Mutations in a nanobody against a CVNH domain-containing protein from Hypocreales

The surface that the binder covers mixes strands and loops of the target. It offers several acidic side chains, a run of polar residues along a strand, and a loop region with exposed aromatic rings and a proline. The target is a CVNH domain-containing protein from Hypocreales, and the binder is a nanobody, a single antibody domain that makes contact mostly through its three CDR loops. All structures and binding outcomes described here are computed predictions; none has been measured.

Target sequence: MKYSAIILSAGLVATAAAKDVSVCKGTGFTECIPITSAWTCDNLESKDGRPFVSGKVTSWGSCDIFSKSGCTGISNTVDTDGWSKFPFDVLSIRC

Starting nanobody: DVQLQASGGGSVQAGGSLRLSCVASQNITSFRQMGWYRQVPGSQRERVALIWEEYTDYAGSVEGRFTISRDNAKNSIYLQMNNLKPEDSAVYYCRARRLINYWGQGTQVTVSS

The predicted pose of the binder on its target:
């Protein structure tokens, strides 16, 4: 275990201005993972290859969601109300 | 600036239907999101339905009963509300989002048992 502090405290401490987002492989906010993202583009990694199809901001404010890596392609906004079904599979995010 | 005019509220018995309309002062295809929110006094405003292009999203409590739609030629979105329940009583607000949120004035929906 090389990133136990990074898993919980390093991400939160290092990115106090960042936003927390739940991204999910099932509609209706099912099979979710937490991520932390800030003003730079973050590519979303799916270990089993399934796309992220729902999600919401769990901290505050809103983020931009993108249909392709590198914050390219079609985009829209996700906020604390979220999308119980994204308008497209989300591959990257920028908050 | 963007102005949104919501209408179509009223009083109806449980099980009834109402259709809300929201007319925008600008071309609605330019918004990243449009939708309907509702608020009961003393509670936070909650999202009911969301539309962008052909994509729609609904609160679980209204899915299957409410349908959001849009008519680009009339710069309007609509909320068809069927099988209304007393808990659907609220002030309903039209919302449009570009960079910032634009809100219409509310229209009251009252469902009596």
């Amino acid at each position: 275990m090389k990133y136990s502090a990074i898993i919980l405290s390093a991400g939160l401490v290092a990115t106090a201005a960042a936003k927390d987002v739940s991204v999910c492989k099932g509609t209706g906010f099912t099979e979710c993972i937490p991520i932390t993202s800030a003003w730079t583009c973050d590519n979303l990694e799916s270990k089993d290859g399934r796309p992220f199809v729902s999600g919401k901001v769990t901290s505050w404010g809103s983020c931009d969601i993108f249909s392709k890596s590198g914050c390219t392609g079609i985009s829209n906004t996700v906020d604390t109300d979220g999308w119980s079904k994204f308008p497209f599979d989300v591959l990257s995010i920028r908050c | 600036d963007v102005q949104l005019q919501a209408s179509g509220g009223g009083s109806v018995q449980a099980g009834g239907s109402l259709r809300l309309s929201c007319v925008a002062s600008q071309n609605i295809t330019s918004f990243r999101q449009m939708g309907w929110y509702r608020q009961v006094p003393g509670s936070q405003r909650e999202r009911v339905a969301l539309i962008w292009e052909e994509y729609t999203d609904y609160a679980g409590s209204v899915e299957g009963r409410f349908t959001i739609s849009r008519d680009n030629a009339k710069n309007s979105i609509y909320l068809q509300m069927n099988n209304l329940k007393p808990e659907d009583s609220a002030v309903y607000y039209c919302r449009a989002r570009r960079l910032i949120n634009y809100w219409g004035q509310g229209t009251q929906v009252t469902v009596s048992s």

Residues are numbered sequentially along each chain, not by an antibody scheme. In the starting model, binder Arg32 and Gln33 in CDR1 meet target Asp64, Asn76 and Thr77. Binder Leu50, Trp52, Tyr55 and Asp57 in CDR2 cover target Ile74, Trp83, Ser84, Lys85, Pro87 and Phe88. Binder Arg95 and Arg97 in CDR3 both pair with target Asp79, while framework residues Tyr37 and Arg47 reach Asp81 and, for Arg47, Gly82. This design is the first parent sequence.

What does the mutation Asp57→Leu do at the end of CDR2?

Result: It is computed to be strongly unfavorable, so the parent sequence stays. Asp57 lies against target Trp83 and Ser84 and hydrogen-bonds to Ser84 and to the backbone of Ser84 and Lys85. With Leu57 the model finds no reliable placement. A likely reason is that leucine's nonpolar side chain cannot make those hydrogen bonds.

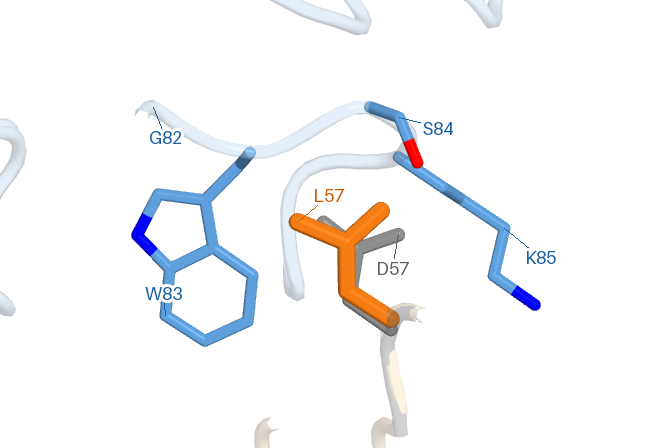
Close-up of Asp57→Leu laid onto the parent pose, with the old side chain gray, the new one orange, and target Gly82, Trp83, Ser84 and Lys85 blue. Throughout, dashed lines are the polar contacts of just the one model drawn; only those that persist from model to model count as bonds in the text.

Next door, what does Thr56→Glu do in CDR2?

Result: This candidate is expected to be a much weaker binder, and the parent sequence is kept. Thr56 has no steady contact with the target to lose, and Glu56 has no trustworthy pose. The contacts therefore do not explain the drop. The mutation does add a negative charge, but its effect here remains unclear.

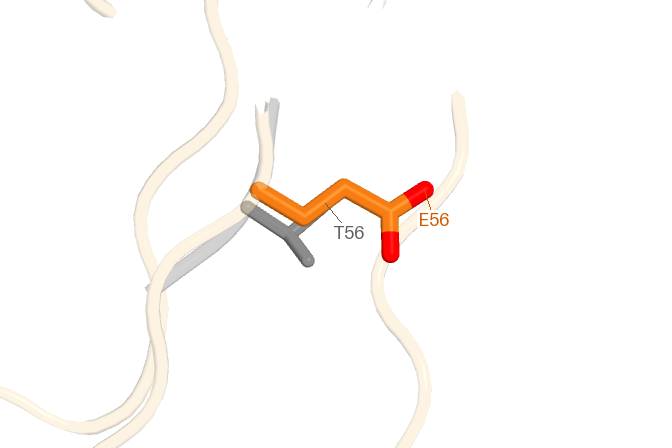
Close-up of Thr56→Glu, where no target residue is close enough to be drawn.

What if two loops change at once, with Gln33→Leu in CDR1 and Tyr55→Leu in CDR2?

Result: The modelled interaction gets much weaker, and neither mutation is carried forward. Gln33 hydrogen-bonds to target Asn76 and to the backbone of Thr77, and it touches Trp83; Tyr55 rests on Pro87. Neither leucine is placed with confidence. Losing the polar group at position 33 may hurt, but the pair cannot show which mutation does the damage.

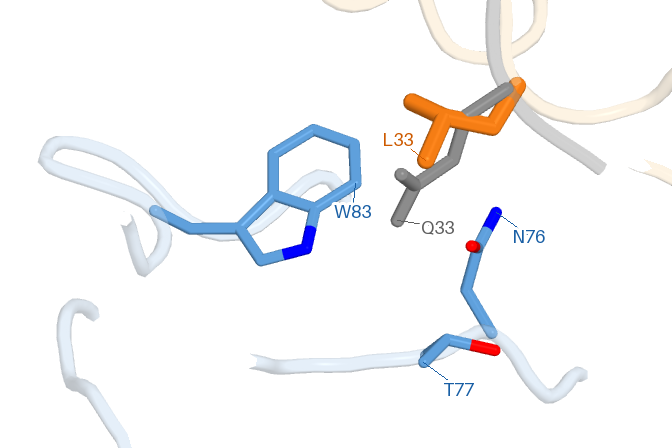
Close-up of Gln33→Leu laid onto the parent pose, with target Asn76, Thr77 and Trp83 drawn.

How does the pair Tyr55→Phe/Arg97→His, in CDR2 and CDR3, compare with the parent sequence?

Result: The pair is computed to be favorable, and both mutations enter the new parent sequence. Phe55 keeps the contact with target Pro87. Arg97 gives up its salt bridge with Asp79 and its hydrogen bond to Ser62, while His97 hydrogen-bonds to Thr77 and still lies against it. Gln33 also loses its contact with Trp83, and Arg47 its hydrogen bond to the Asp81 backbone. The contact list shows more losses than gains, so it does not explain the improvement, nor can the credit be divided between the two mutations.

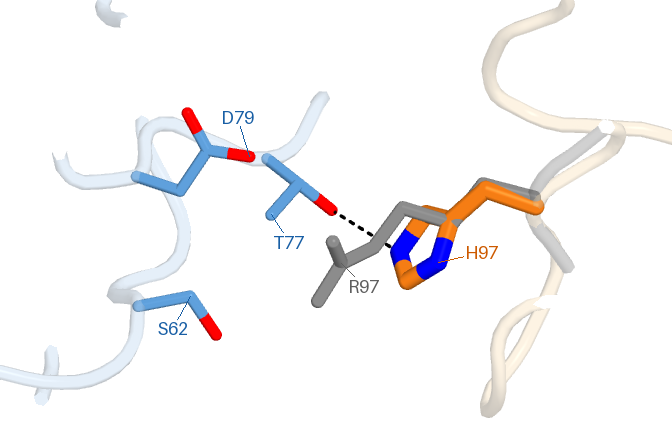
Close-up of Arg97→His, with target Ser62, Thr77 and Asp79 drawn.

Does Asp57→Leu behave differently in this new parent sequence?

Result: No, it is again expected to be a much weaker binder, and Asp57 stays. In this background Asp57 still touches target Trp83 and Ser84 and hydrogen-bonds to Ser84 through both its side chain and its backbone. Leu57 again lacks a dependable pose. The repeat fits the earlier inference that a nonpolar side chain cannot replace aspartate's polar contacts.

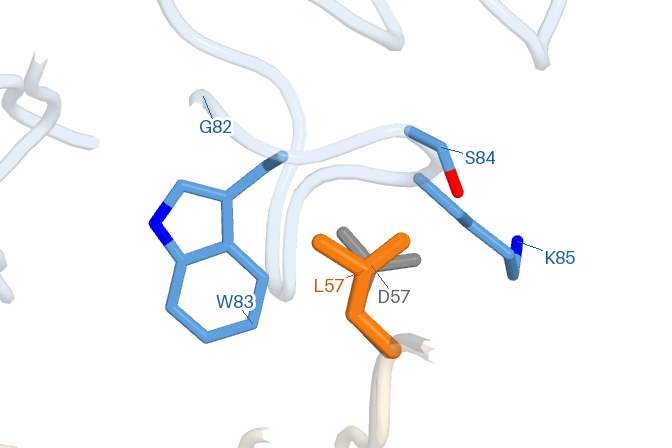
Close-up of Asp57→Leu laid onto the new parent pose, with target Gly82, Trp83, Ser84 and Lys85 drawn.

What happens when the ring at position 55 in CDR2 is removed by Phe55→Ala?

Result: The modelled interaction gets much weaker, and the parent sequence is unchanged. Phe55 packs against target Pro87, whereas Ala55 cannot be positioned with confidence. Alanine is probably too small to fill the space of the aromatic ring beside the proline.

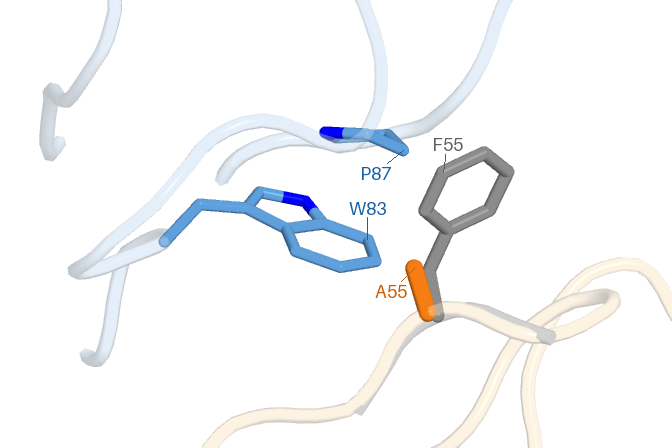
Close-up of Phe55→Ala laid onto the parent pose, with target Trp83 and Pro87 drawn.

And what does Phe55→Tyr do, restoring the starting residue at this CDR2 position while His97 remains?

Result: It is computed to be strongly unfavorable, so Phe55 stays. The parent's phenylalanine sits against target Pro87, but the model gives Tyr55 no firm placement. The added polar hydroxyl may suit this nonpolar contact less well. That inference is limited to the present background, because the starting design does place Tyr55 on Pro87 when Arg97 is present.

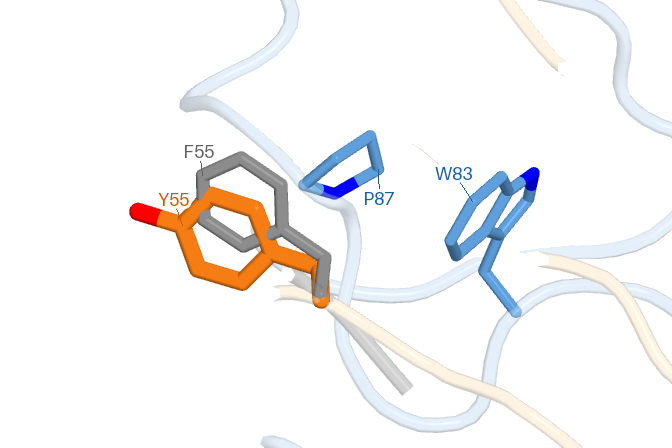
Close-up of Phe55→Tyr, with target Trp83 and Pro87 drawn.

What does a reversal of charge in CDR2, Glu53→Arg, do?

Result: The candidate is expected to be a stronger binder, and Arg53 joins the parent sequence. Neither Glu53 nor Arg53 holds a steady contact with the target, so no specific interaction accounts for the gain. One possibility is that a positive charge suits a target surface with several aspartates better than a negative one does.

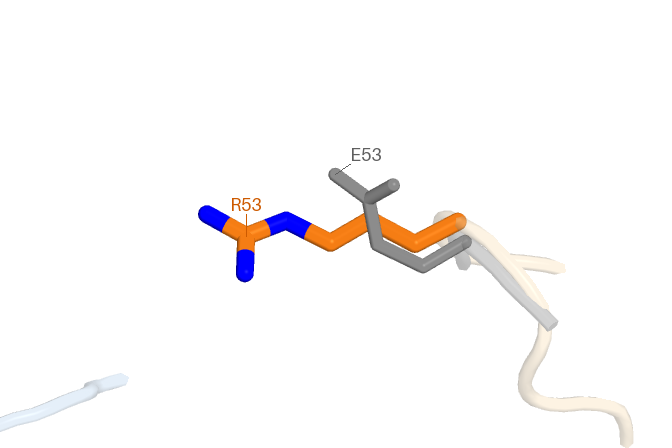
Close-up of Glu53→Arg, where no target residue is close enough to be drawn.

Can a smaller aromatic residue serve at position 52 in CDR2, as in Trp52→Tyr?

Result: The prediction is a much weaker interaction, and the parent sequence keeps Trp52. The tryptophan spans target Ile74, Asn76, Pro87 and Phe88, while Tyr52 retains only Pro87. His97 also loses its contact with Thr77. Tyrosine's smaller ring system probably covers too little of this patch.

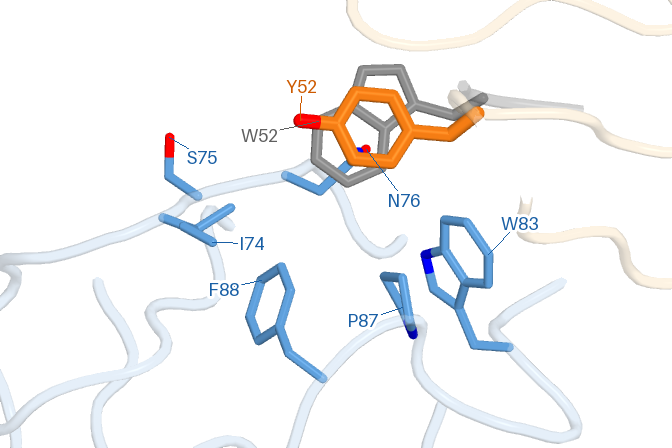
Close-up of Trp52→Tyr, with target Ile74, Ser75, Asn76, Trp83, Pro87 and Phe88 drawn.

How does Leu50→Met, a change between two nonpolar residues in CDR2, fare?

Result: It is computed to be unfavorable, though the loss is less severe than that of Trp52→Tyr, and Leu50 remains. Both the old leucine and the new methionine lie against target Trp83. The listed contacts are the same, so they leave the loss unexplained.

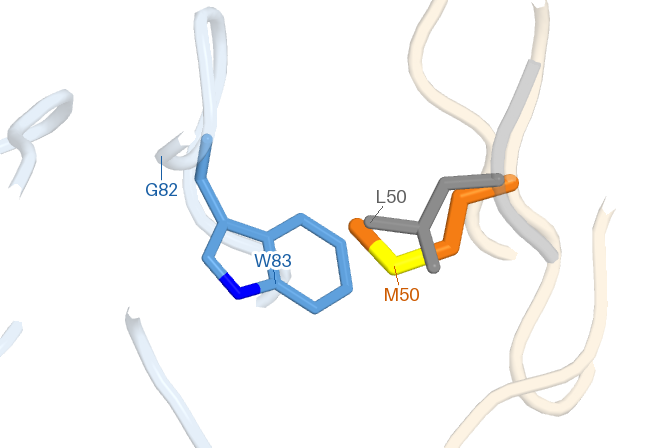
Close-up of Leu50→Met, with target Gly82 and Trp83 drawn.

What if two CDR2 residues change together, as Leu50→Pro/Trp52→Gln?

Result: This candidate is expected to be a far weaker binder, and the parent sequence carries on unchanged. Leu50 touches target Trp83, and Trp52 covers Ile74, Asn76, Pro87 and Phe88. Neither Pro50 nor Gln52 settles into a credible pose. Replacing the broad aromatic Trp52 with polar glutamine plausibly contributes, but the separate effects are unknown.

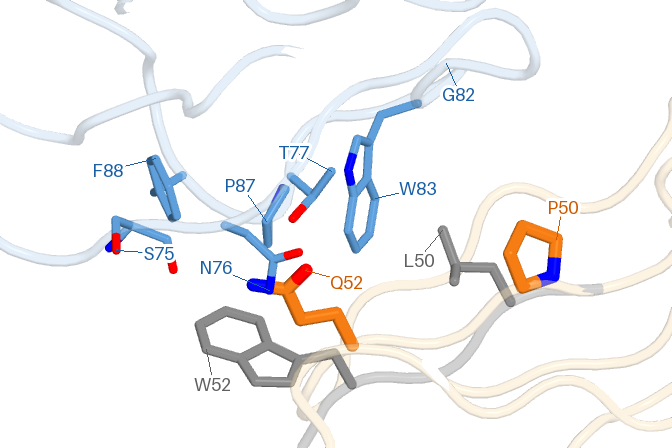
Close-up of Leu50→Pro/Trp52→Gln laid onto the parent pose, with target Ser75, Asn76, Thr77, Gly82, Trp83, Pro87 and Phe88 drawn.

Can polar side chains take over at both ends of CDR2, with Leu50→Ser/Asp57→Gln?

Result: The modelled interaction gets much weaker, and both mutations are dropped. Ser50 loses leucine's contact with target Trp83. Gln57 still touches Trp83 and hydrogen-bonds to the Ser84 backbone, but it loses Asp57's other contacts with Ser84. Gln33 regains contact with Trp83, which does not make up for the change. Serine is probably too small and polar to replace Leu50, although the pair does not isolate that effect.

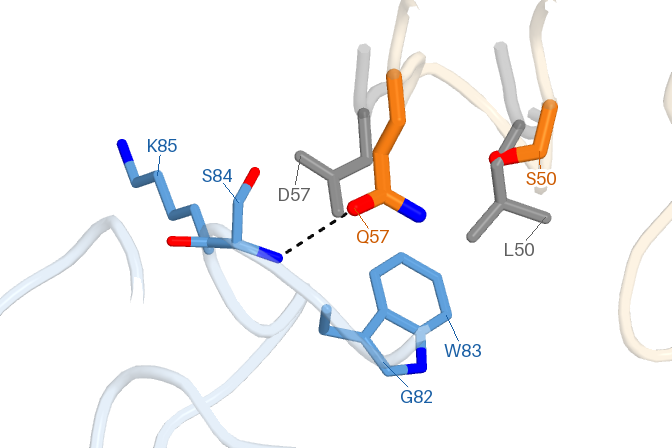
Close-up of Leu50→Ser/Asp57→Gln, with target Gly82, Trp83, Ser84 and Lys85 drawn.

Do aromatic side chains work at the same two CDR2 positions, as Leu50→Phe/Asp57→Tyr?

Result: They are computed to be strongly unfavorable together, and the parent sequence holds. Leu50 and Asp57 both touch target Trp83, and Asp57 also hydrogen-bonds to Ser84. Neither new ring is placed reliably. The larger side chains may be hard to fit, but which one matters more cannot be told.

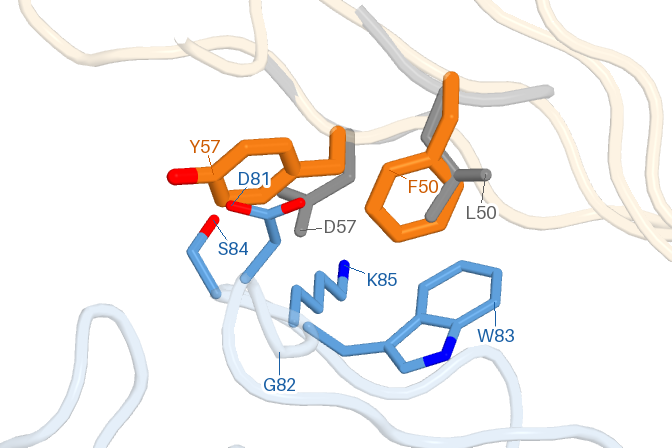
Close-up of Leu50→Phe/Asp57→Tyr laid onto the parent pose, with target Asp81, Gly82, Trp83, Ser84 and Lys85 drawn.

What does Arg32→His do in CDR1?

Result: The candidate is expected to be a weaker binder, so Arg32 is retained. Arg32 forms a salt bridge with target Asp64, hydrogen-bonds to Thr77 and to the Asn76 backbone, and lies against Asn76. Its own backbone also hydrogen-bonds to Asn76, and only this last bond survives with His32. Histidine is shorter and less reliably charged, which probably explains the lost salt bridge.

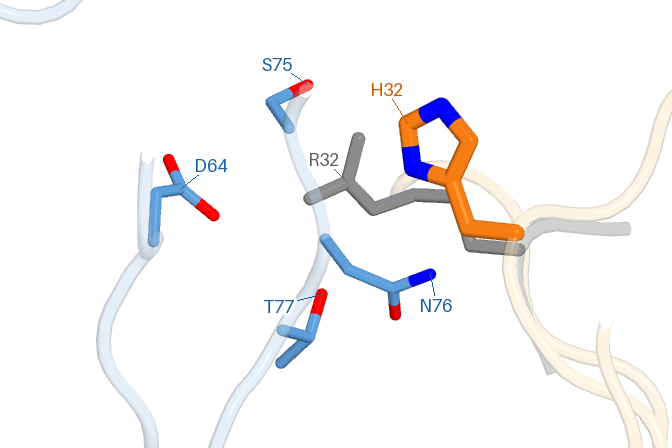
Close-up of Arg32→His, with target Asp64, Ser75, Asn76 and Thr77 drawn.

Returning to CDR2, what does the polar mutation Phe55→Asn do?

Result: A much weaker interaction is predicted, and Phe55 stays in the parent sequence. The phenylalanine's contact with target Pro87 has no dependable replacement, since the model does not place Asn55 confidently. Asparagine is smaller and polar, so it is probably a poor partner for the proline.

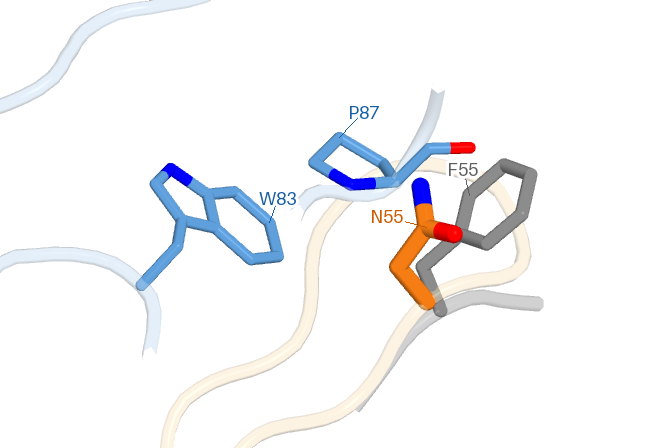
Close-up of Phe55→Asn laid onto the parent pose, with target Trp83 and Pro87 drawn.

Is a small hydroxyl side chain enough at position 57 in CDR2, as in Asp57→Ser?

Result: It is computed to be strongly unfavorable, and Asp57 remains. The aspartate touches target Trp83 and Ser84 and hydrogen-bonds to Ser84, including its backbone, but Ser57 has no convincing pose. Serine is polar yet smaller and uncharged, which may leave it unable to stand in for aspartate.

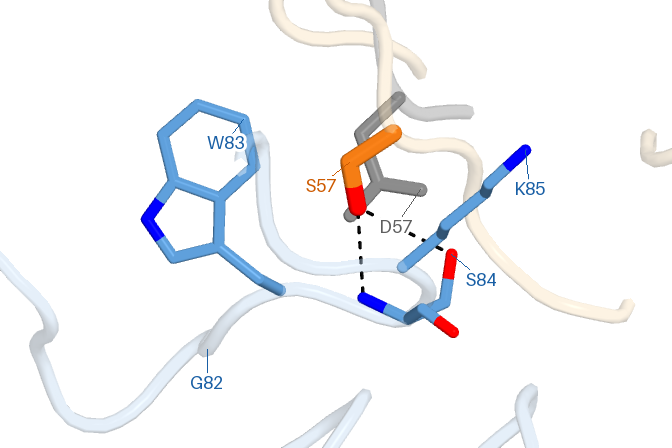
Close-up of Asp57→Ser, with target Gly82, Trp83, Ser84 and Lys85 drawn.

What does a flexible nonpolar side chain do at position 55 in CDR2, with Phe55→Met?

Result: The modelled interaction gets weaker, though less drastically than with Ala, Asn or Tyr, and Phe55 is kept. Met55 still rests on target Pro87. Gln33 gains contact with Trp83, while Trp52 loses contact with Asn76. Methionine preserves the nonpolar character but not the aromatic ring, which may explain the intermediate result.

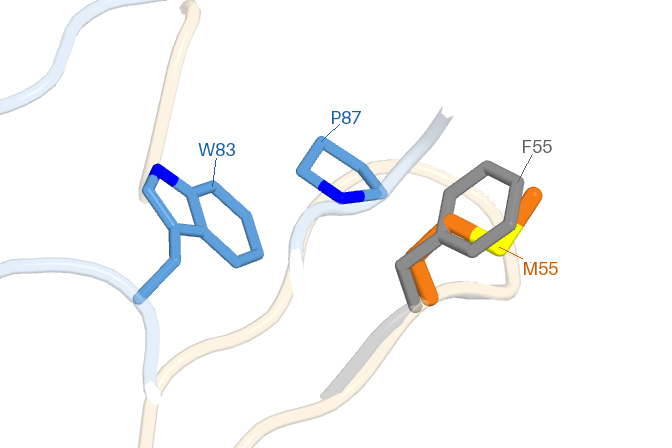
Close-up of Phe55→Met, with target Trp83 and Pro87 drawn.

The best design overall carries Glu53→Arg, Tyr55→Phe and Arg97→His, and is predicted to be a far stronger binder than the starting design, with moderate confidence in its interface.

Final nanobody: DVQLQASGGGSVQAGGSLRLSCVASQNITSFRQMGWYRQVPGSQRERVALIWREFTDYAGSVEGRFTISRDNAKNSIYLQMNNLKPEDSAVYYCRAHRLINYWGQGTQVTVSS

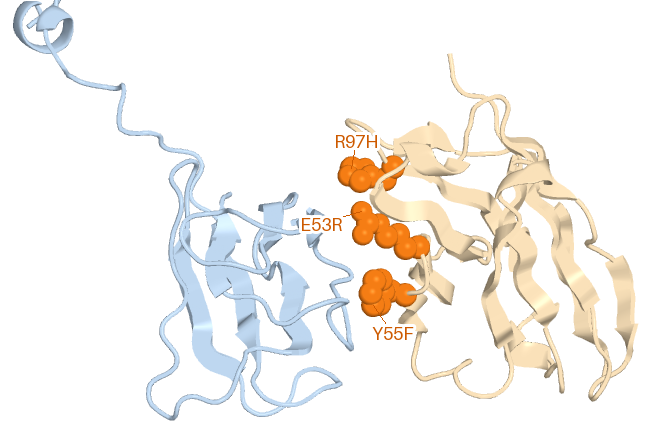
The whole final complex, with the target pale blue, the binder pale orange, and the side chains that differ from the start shown as orange spheres.

What does this target want from a binder? The predictions favor a CDR2 that combines nonpolar bulk with one precise polar residue. Position 52 favors tryptophan, which spans target Ile74, Asn76, Pro87 and Phe88; tyrosine covers too little. Position 55 favors phenylalanine against Pro87. Methionine is a lesser substitute, while alanine, asparagine and, beside His97, tyrosine are best avoided. Position 50 favors leucine against Trp83: methionine is weaker, and proline, serine and phenylalanine fail only in pairs, so their own effects are uncertain.

Position 57 favors aspartate, which serves Trp83 and Ser84. Leucine and serine each fail alone; glutamine and tyrosine fail alongside changes at position 50. In CDR1, arginine at position 32 is favored for Asp64, and histidine is weaker. Gln33 looks useful for Asn76 and Thr77, but its only replacement is tested together with a change at position 55.

Away from direct contact, the predictions favor arginine over glutamate at position 53 and advise against glutamate at position 56, for reasons the contacts do not show. His97 is part of a favorable pair, so its own share is unknown. Tyr37, Arg47 and Arg95 are never varied; their modelled contacts with Asp81, Gly82 and Asp79 are grounds for keeping them, not proof that they are needed.